# A nanobody against an ArsR/SmtB family metalloregulator

The nanobody covered a patch of loops, helix edges and a short strand in the C-terminal half of its target, an ArsR/SmtB family metalloregulatory transcription factor from Actinomycetes. All structures here were computed rather than measured, so every effect on binding is a prediction.

Target sequence: MTTDNVTTVLAEFARVAKAMANPVRLHLLDLLSQAERNVEDLATAAGVPIGNTSAQLKVLRDAGLVCSRRDGTRIYYRLAGDDVASLYASLRQVTRRRSPEQESPRVVPLRAAASDATITREELLRRRGDGRTLLIDVRPAVEYVAAHIPGAVSIPVEDLRTRVEELPVGAEIVVYCRSSHCLLAREALWLLKSHGRCGRRLEEGMLEWRLQRLPLASGRPKPRRQLPVTPVREREHTAVRGA

Starting nanobody: DVQLVESGGGLVQAGGSLRLSCAASGFTFSSNAMYWGRQAPGKGREWVSGIDADGDETAYASSVKGRFTISRDNAKNTLYLQMNNLKPEDTALYYCVKDKRQSDNLYIPLEGDLYWGQGTQVTVSS

This is the structural model for those sequences.
Amino acid sequence: MTTDNVTTVLAEFARVAKAMANPVRLHLLDLLSQAERNVEDLATAAGVPIGNTSAQLKVLRDAGLVCSRRDGTRIYYRLAGDDVASLYASLRQVTRRRSPEQESPRVVPLRAAASDATITREELLRRRGDGRTLLIDVRPAVEYVAAHIPGAVSIPVEDLRTRVEELPVGAEIVVYCRSSHCLLAREALWLLKSHGRCGRRLEEGMLEWRLQRLPLASGRPKPRRQLPVTPVREREHTAVRGA
Amino acid sequence: DVQLVESGGGLVQAGGSLRLSCAASGFTFSSNAMYWGRQAPGKGREWVSGIDADGDETAYASSVKGRFTISRDNAKNTLYLQMNNLKPEDTALYYCVKDKRQSDNLYIPLEGDLYWGQGTQVTVSS
Repeated sequence: MTTDNVTTVLAEFARVAKAMANPVRLHLLDLLSQAERNVEDLATAAGVPIGNTSAQLKVLRDAGLVCSRRDGTRIYYRLAGDDVASLYASLRQVTRRRSPEQESPRVVPLRAAASDATITREELLRRRGDGRTLLIDVRPAVEYVAAHIPGAVSIPVEDLRTRVEELPVGAEIVVYCRSSHCLLAREALWLLKSHGRCGRRLEEGMLEWRLQRLPLASGRPKPRRQLPVTPVREREHTAVRGA
Repeated sequence: DVQLVESGGGLVQAGGSLRLSCAASGFTFSSNAMYWGRQAPGKGREWVSGIDADGDETAYASSVKGRFTISRDNAKNTLYLQMNNLKPEDTALYYCVKDKRQSDNLYIPLEGDLYWGQGTQVTVSS
């Protein structure tokens, strides 16, 4: 093995790393970790003009980080694979461990920081069978449709303020969003608290859920879905309760 | 009594397809979420797929997503699993599963009070 071979390999790694070294491109990877999207939707979600969005997507595609497909007149993008999602998740974790800026008032609104209560994935899985836990996906609806935690109710954070009254009084509320430390879930907790409700956020989001290879659901939220309060059990025997 | 009777298993080469069926009786099928589970030789039971009572929400284990499709026909009280691009690691006894509680909503019922069918064997040769 020669020095030229080692340098050639490292140059390819550098090319991929450079493709990620941009806030707009990282934002696009974050969005694409949640759902396949066309360029117009990505531009709107990222708050960036369509031309710039398209240029940034080309950089990511040329580095092999995203794939595209044509559907009629529209081009849809997705992450090239779960390995890209894993790389992005690792970057998030490394950065948060080593950057106090990620917890500063410029990044985390004070109200969201003050209302942060969490639940682990393991505890959530233990509780889902008890019929008293309400799991709320606070991501935009298009991300819910693409993939969500089985049985989660879709209430995007922008709708939560007007929909808090629909939540069953006795339910334990758990919210989740895109990833660990996602601001949407922390804001949702603040909204719940400001309306007299208590809740916790899942420590992780859909990014980590997918990477742990846990089951995924998809599809539209049910209109007028009855929220569970106490599941109806099949009769265990003929005895009359409470007599 | 709740009865869950699976069929459609068999021997198939890698890359092949099979369609499993589960005939359900003894409960209101259309009011209950339904699941497929499997057990490979020497391993524990694994959650494979689920579908809510009206068929609007489906869920899959990551190992089968994109290859398997769960569906139901509430008029026939029948649950289905279409399995495409089968792999040797899909070899298992496949079970139709129902929560003992009446529940129209999905969750991940690997533990708890469940009805399991007798199973249908799927064997995928390389």

Residues are numbered sequentially along each chain, not by an antibody scheme. At the start, the nanobody's CDR2 loop lay against target residues His148, Pro150, Ala217 and Lys222, while CDR3 reached Arg128, Gly129 and Trp209. Framework residues met the target between Arg213 and Leu216. Each variant was a mutated nanobody, compared with the best design so far, called the parent.

## 1. Positions 58, 98 and 106

The first variant changed Thr58 to Val in CDR2, and Lys98 to Thr and Leu106 to Pro in CDR3. Thr58 had grazed the target strand from Leu216 to Ser218, Leu106 had brushed Arg128, Pro150 and Gly151, and Lys98 had no steady partner.

It ranked far lower, with no reliable pose. Proline restricts the backbone and may have distorted CDR3, although any of the mutations could have been responsible.

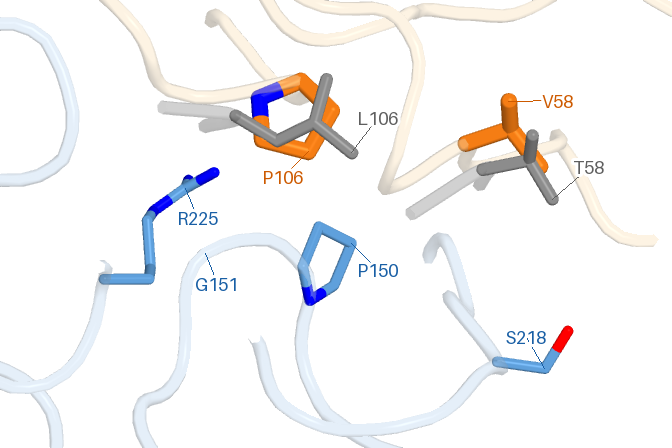
Leu106 to Pro and Thr58 to Val near target Pro150, Gly151 and Ser218, with old side chains gray, new ones orange and target residues blue. Here and below, any dashes link polar atoms that lie close in one sampled model; a bond that most other predictions lack is treated as absent in the text.

## 2. Positions 31 and 103

Ser31 to Asn in CDR1 was paired with Ser103 to Leu in CDR3. Neither serine had made lasting contact with the target.

The pair ranked higher and became the parent. The pose shifted and Leu103 packed against target Pro228, while Asn31 remained free. The new nonpolar contact was a plausible source of the gain.

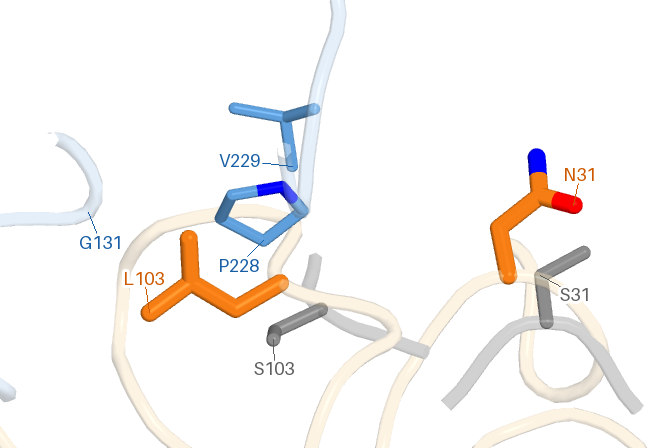
Ser103 to Leu and Ser31 to Asn, with target Gly131, Pro228 and Val229.

## 3. Positions 57 and 103

Glu57 was changed to Val, and Leu103, which rested on target Pro228, to Met. Glu57 had hydrogen-bonded to target His148 and the Gly151 backbone, packed against His148 and Ala217, and formed a salt bridge with Arg225.

This variant ranked far lower and could not be placed confidently. Valine can make none of the carboxylate's polar bonds, which made it the likelier culprit.

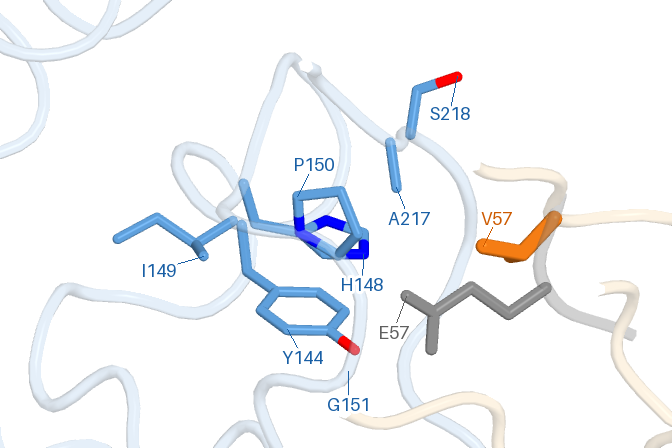
Glu57 to Val beside target His148, Gly151 and Ala217.

## 4. Positions 103, 104, 110 and 114

CDR3 received Leu103 to Asp, Asp104 to Glu, Leu110 to Phe and Leu114 to Asn. Leu103 had packed on target Pro228 and Asp104 had skimmed Val229, while the other two had no steady contacts.

The combination ranked lower. None of the new residues engaged the target consistently, and losing the nonpolar contact with Pro228 may explain the drop.

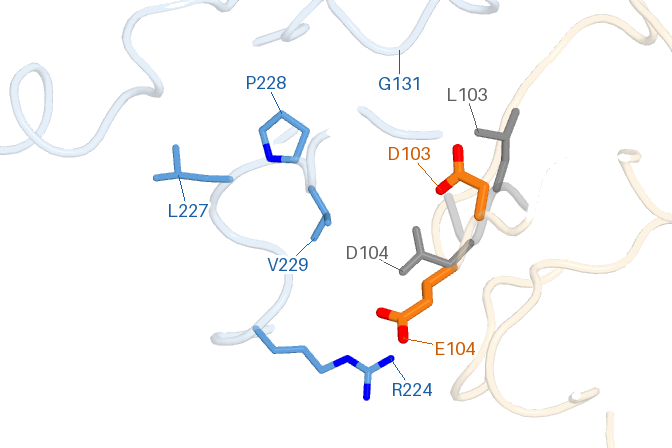
Leu103 to Asp and Asp104 to Glu near target Pro228 and Val229.

## 5. Positions 106 and 108

Leu106 became Val and Ile108 became Trp. Leu106 had touched target Pro150 and made a backbone hydrogen bond to Arg128. Ile108 had occupied a hydrophobic patch formed by target Leu125, Pro150, Trp209 and Pro215.

The result ranked far lower, without a dependable pose. Either the branching of valine next to the backbone or the bulk of tryptophan could have disturbed this loop.

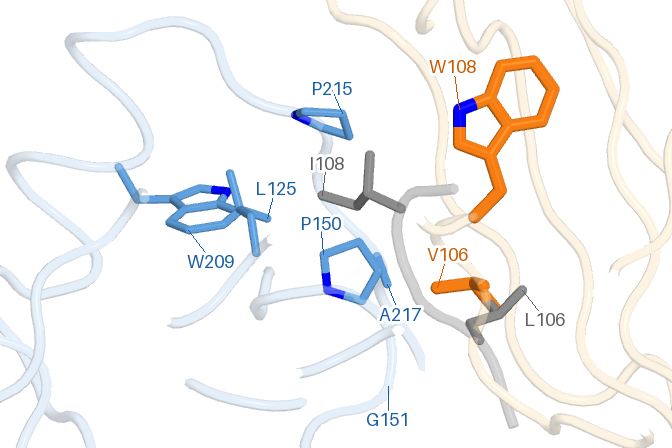
Ile108 to Trp and Leu106 to Val, overlaid on the parent's pose with target Leu125, Pro150, Trp209 and Pro215.

## 6. Positions 52, 56 and 58

In CDR2, Asp52 was changed to Arg, Asp56 to Met and Thr58 to Ile. Asp52 had formed a salt bridge with target Lys222. Asp56 had only grazed Ser218 and Lys222, and Thr58 the strand ending at Ser218.

Ranking higher, this variant became the parent. In a shifted pose, Arg52 hydrogen-bonded to the target's Arg220 backbone and packed on Lys222. Met56 lay against Arg220, and Met56 and Ile58 formed backbone-to-backbone hydrogen bonds with Arg220 and Ser218, respectively. The nanobody's Asp104 gained a salt bridge to Lys222. The benefit probably came from extending the strand-like pairing between the proteins while keeping a partner for that lysine.

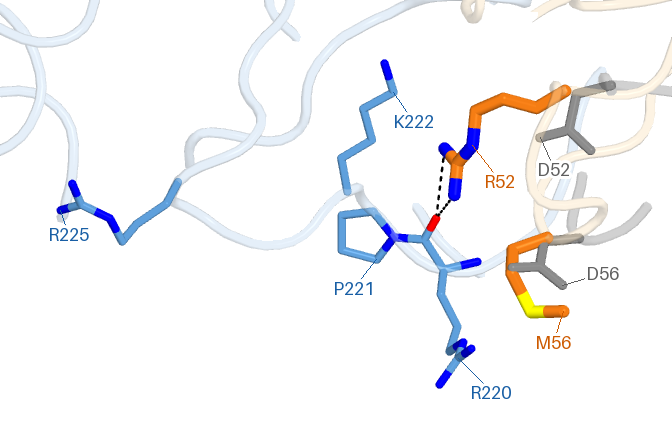
Asp52 to Arg and Asp56 to Met beside target Arg220, Pro221 and Lys222.

## 7. Positions 104, 107, 108 and 111

The next mutations were Asp104 to Glu, Tyr107 to Glu, Ile108 to Trp and Glu111 to Arg. Asp104 had paired with target Lys222, Tyr107 had rested on Arg128 and Gly129, and Ile108 had sat in the hydrophobic patch. Glu111 had no regular partner.

The variant ranked higher and was carried forward. Trp108 kept the patch contacts, added target Leu214 and made a backbone hydrogen bond to Arg128. Arg111 bonded to the target's Leu125 backbone and packed on Arg128. Glu104 preserved the salt bridge, whereas Glu107 made only glancing contact. Nearby, the nanobody's Pro109 settled against Arg128, and its Asn105 traded a hydrogen bond to Gly151 for one to Lys222.

Fuller coverage of the patch and its rim probably helped, though no mutation was tested alone. Trp108 was evidently acceptable here, which cast suspicion on Val106 in variant 5.

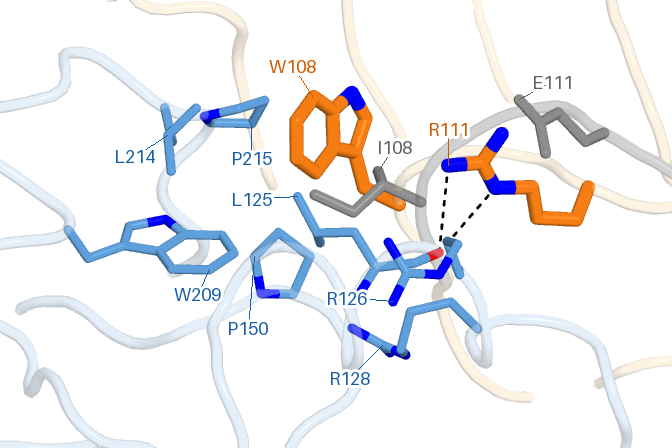
Ile108 to Trp and Glu111 to Arg among target Leu125, Arg128, Trp209 and Leu214.

## 8. Positions 56, 58, 59 and 105

This variant combined Met56 to Glu, Ile58 to Tyr, Ala59 to Val and Asn105 to Met. Met56 and Ile58 had paired with the target backbone, Ala59 had packed against target Pro150 and Ala217, and Asn105 had bonded to Lys222.

It ranked lower. Both backbone bonds survived, Glu56 added a salt bridge to target Arg220, and Met105 packed on Gly151, Lys222 and Pro228. However, Val59 lay along target Pro215 to Ala217, and framework residues Tyr60 and Ser62 lost their hydrogen bonds to Leu216 and Arg213. The larger valine may have pried the framework away.

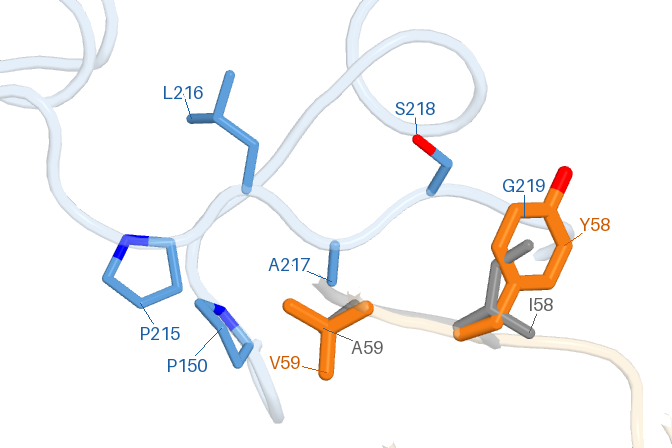
Ala59 to Val and Ile58 to Tyr along target Pro215 to Gly219.

## 9. Positions 100, 101 and 105

Lys100 was changed to Arg, Arg101 to Asn and Asn105 to Ser. Lys100 had no steady contact, but Arg101 had hydrogen-bonded to the target's Gly129 backbone and Asn105 to Lys222.

The set ranked far lower and yielded no trustworthy pose. The shorter side chains at 101 and 105 may have been unable to reach their partners.

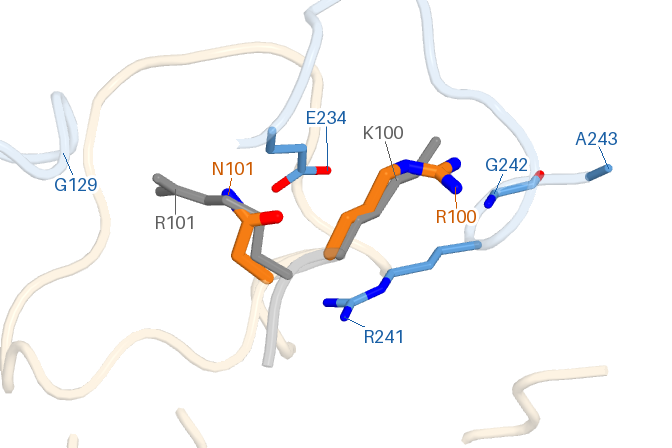
Arg101 to Asn and Lys100 to Arg, overlaid on the parent's pose with target Gly129 and Glu234.

## 10. Positions 59, 101, 106 and 111

Ala59 to Val was joined by Arg101 to Tyr, Leu106 to Val and Arg111 to Ser. Ala59 had sat against target Pro150 and Ala217, and Leu106 had brushed Arg128, Pro150 and Gly151. The arginines had bonded to the target backbone at Gly129 and Leu125.

Its rank was far lower, and its placement uncertain. With both arginines removed and two previously suspect valines present, no single cause could be assigned.

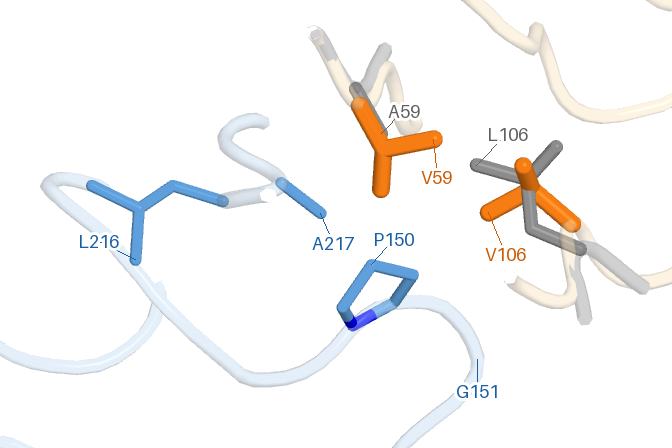
Ala59 to Val and Leu106 to Val, overlaid on the parent's pose with target Pro150, Gly151 and Ala217.

## 11. Positions 52 and 107

Arg52, which had held the target's Arg220 backbone and lain against Lys222, became Val. Glu107, in light contact with target Arg128 and Gly129, became His.

These mutations ranked far lower, leaving no convincing pose. Valine lacks arginine's reach and hydrogen-bonding groups, a likely cost, though losing an acid near Arg128 may also have mattered.

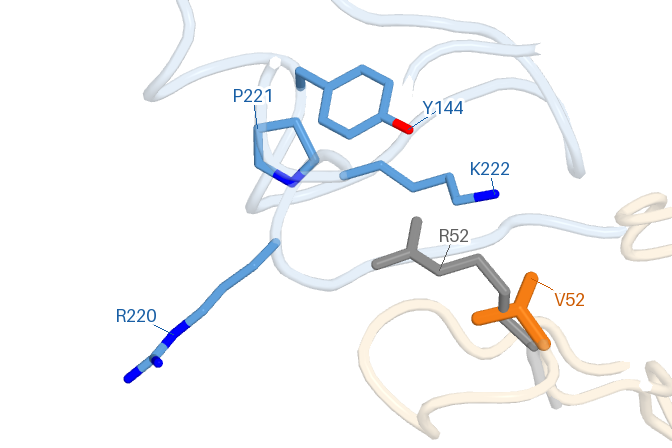
Arg52 to Val, overlaid on the parent's pose with target Arg220 and Lys222.

## 12. Positions 52 and 108

Arg52 to Asn was combined with Trp108 to Glu. Arg52 had engaged target Arg220 and Lys222, and Trp108 had covered the hydrophobic patch.

The variant ranked lower, and its pose moved. Glu108 left the patch for a salt bridge with target Arg128, while Asn52 only skimmed Arg220 to Lys222. The nanobody's Glu57 lost Gly151 and Ala217, and its Met56 no longer packed on Arg220. The salt bridge and some new packing around target Pro221 and Lys222 apparently could not offset these losses.

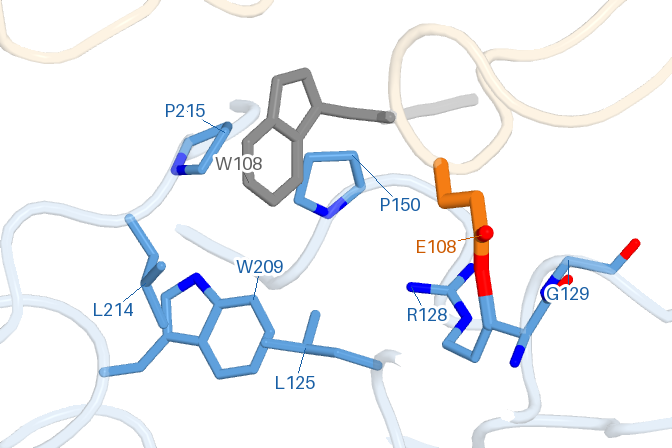
Trp108 to Glu with target Leu125, Arg128, Pro150 and Trp209.

## 13. Positions 58 and 115

Ile58 and Tyr115 were each changed to Leu. Ile58 had paired with the backbone of target Ser218, and Tyr115 had no persistent contact.

The two designs ranked about level, and the parent was kept. Leu58 made the same hydrogen bond and Leu115 stayed clear of the target. A bond between backbones can plausibly survive such a conservative exchange.

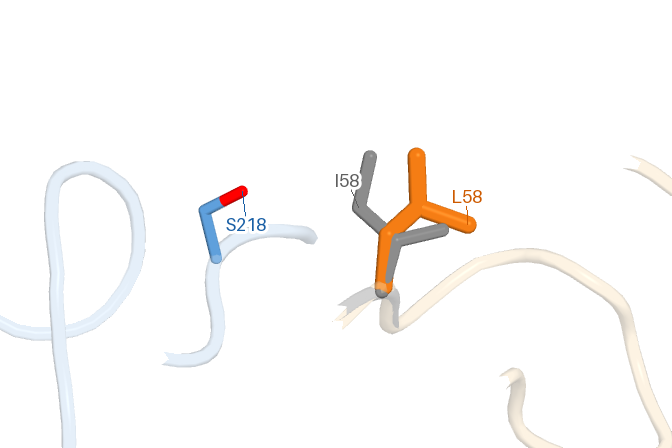
Ile58 to Leu beside target Ser218.

## 14. Positions 52, 106 and 111

Here the mutations were Arg52 to Leu, Leu106 to Val and Arg111 to Met. The arginines had bonded to the target backbone at Arg220 and Leu125, while Leu106 had lightly touched Arg128, Pro150 and Gly151.

This design ranked far lower, and no clear pose emerged. Leucine and methionine cannot donate side-chain hydrogen bonds, but the recurring Val106 offered an equally reasonable explanation.

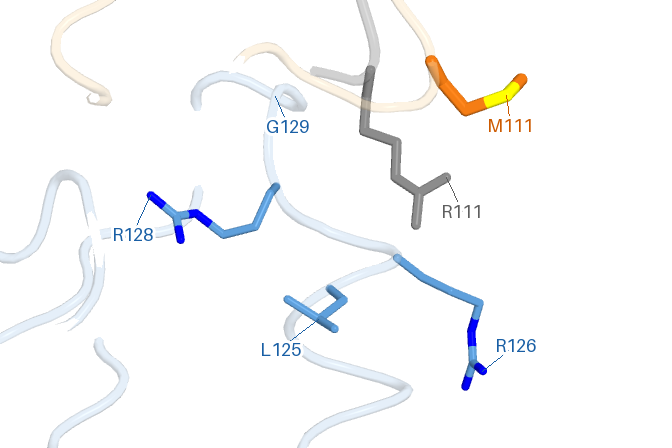
Arg111 to Met, overlaid on the parent's pose with target Leu125, Arg126 and Arg128.

## 15. Positions 56, 58, 106 and 107

Met56 and Ile58 each became Ala, Leu106 became Lys and Glu107 became Asp. The first two had paired with target Arg220 and Ser218, with Met56 also packing on Arg220. The others had made light contacts around target Arg128.

The variant ranked far lower and lacked a credible pose. Alanine can still form backbone bonds, so lost side-chain packing or a lysine near the target's positive Arg128 seemed likelier causes.

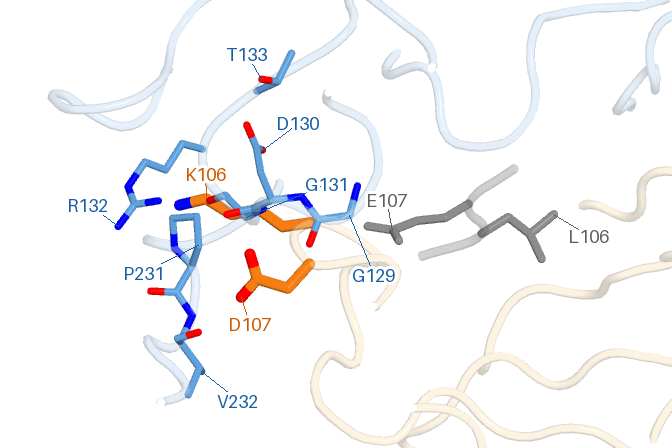
Glu107 to Asp and Leu106 to Lys, overlaid on the parent's pose with target Gly129 to Thr133.

## 16. Positions 54 and 100

Asp54 was changed to Tyr and Lys100 to Arg. Asp54 had just grazed target Gln226, and Lys100 had no steady partner.

The pair ranked far lower, with no reliable placement. The contacts did not explain this, although Arg100 had also been present in variant 9.

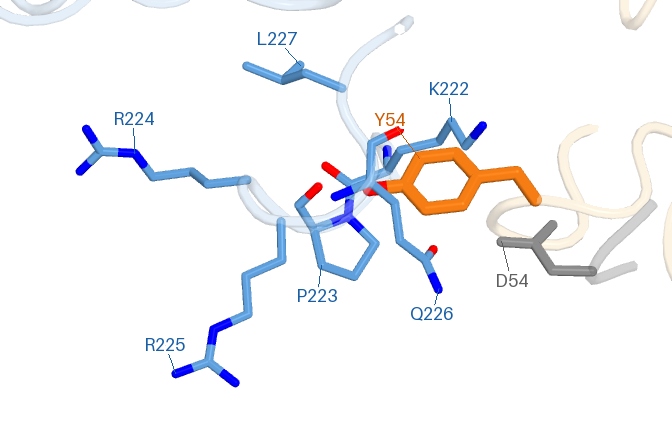
Asp54 to Tyr, overlaid on the parent's pose with target Lys222 to Leu227.

## 17. Positions 52 and 111

Arg52 was returned to Asp, and Arg111 was changed to Leu. They had bonded to the target backbone at Arg220 and Leu125 and packed on Lys222 and Arg128, respectively.

This variant ranked lower. Asp52 regained its salt bridge to target Lys222, but the nanobody's Glu104 lost its own, and Leu111 packed on target Arg126. One salt bridge had replaced another while both arginine hydrogen bonds disappeared, probably a net loss.

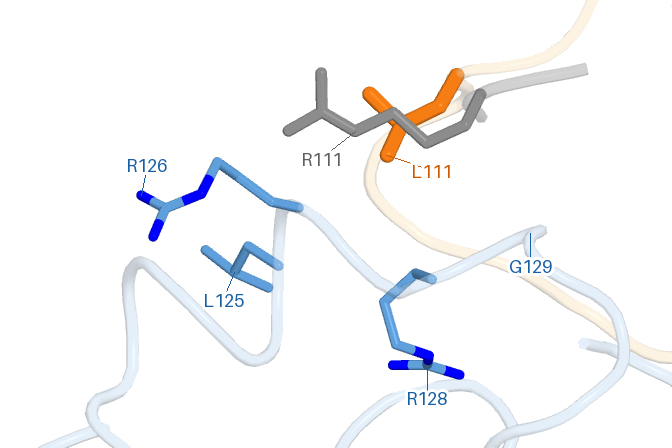
Arg111 to Leu beside target Leu125, Arg126 and Arg128.

## The best design

Variant 7 was the best overall, ranking far higher than the start with a confidently predicted interface. It carried Asn31 and Leu103 from variant 2, Arg52, Met56 and Ile58 from variant 6, and its own Glu104, Glu107, Trp108 and Arg111.

Final nanobody: DVQLVESGGGLVQAGGSLRLSCAASGFTFSNNAMYWGRQAPGKGREWVSGIRADGMEIAYASSVKGRFTISRDNAKNTLYLQMNNLKPEDTALYYCVKDKRQLENLEWPLRGDLYWGQGTQVTVSS

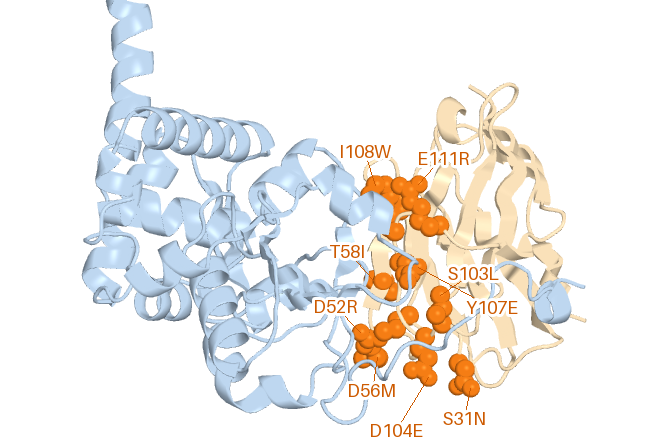
The final complex, with the target pale blue, the nanobody pale orange and side chains that differ from the start as orange spheres.

## What the target wants from a binder

The predictions favored backbone pairing of nanobody positions 56, 58 and 60 with target Arg220, Ser218 and Leu216. Ile or Leu served at 58, a small Ala at 59, and Glu57 supplied polar bonds to target His148 and Gly151. Framework Trp47 and Ser62 supported this edge at target Pro215 and Arg213.

They also favored a large nonpolar residue, Trp in the best design, at 108 over the target's Leu125, Pro150, Trp209, Leu214 and Pro215. Arginines at 52, 101 and 111 reached exposed target backbone, while Glu104 and Asn105 partnered target Lys222.

Changes to avoid included replacing those arginines, putting Val at 57 or 59, and putting an acid at 108. Every variant that altered Leu106 or Lys100 also ranked far lower, despite their sparse contacts in the best design. Because mutations always came in groups, these preferences remained inferences about individual positions.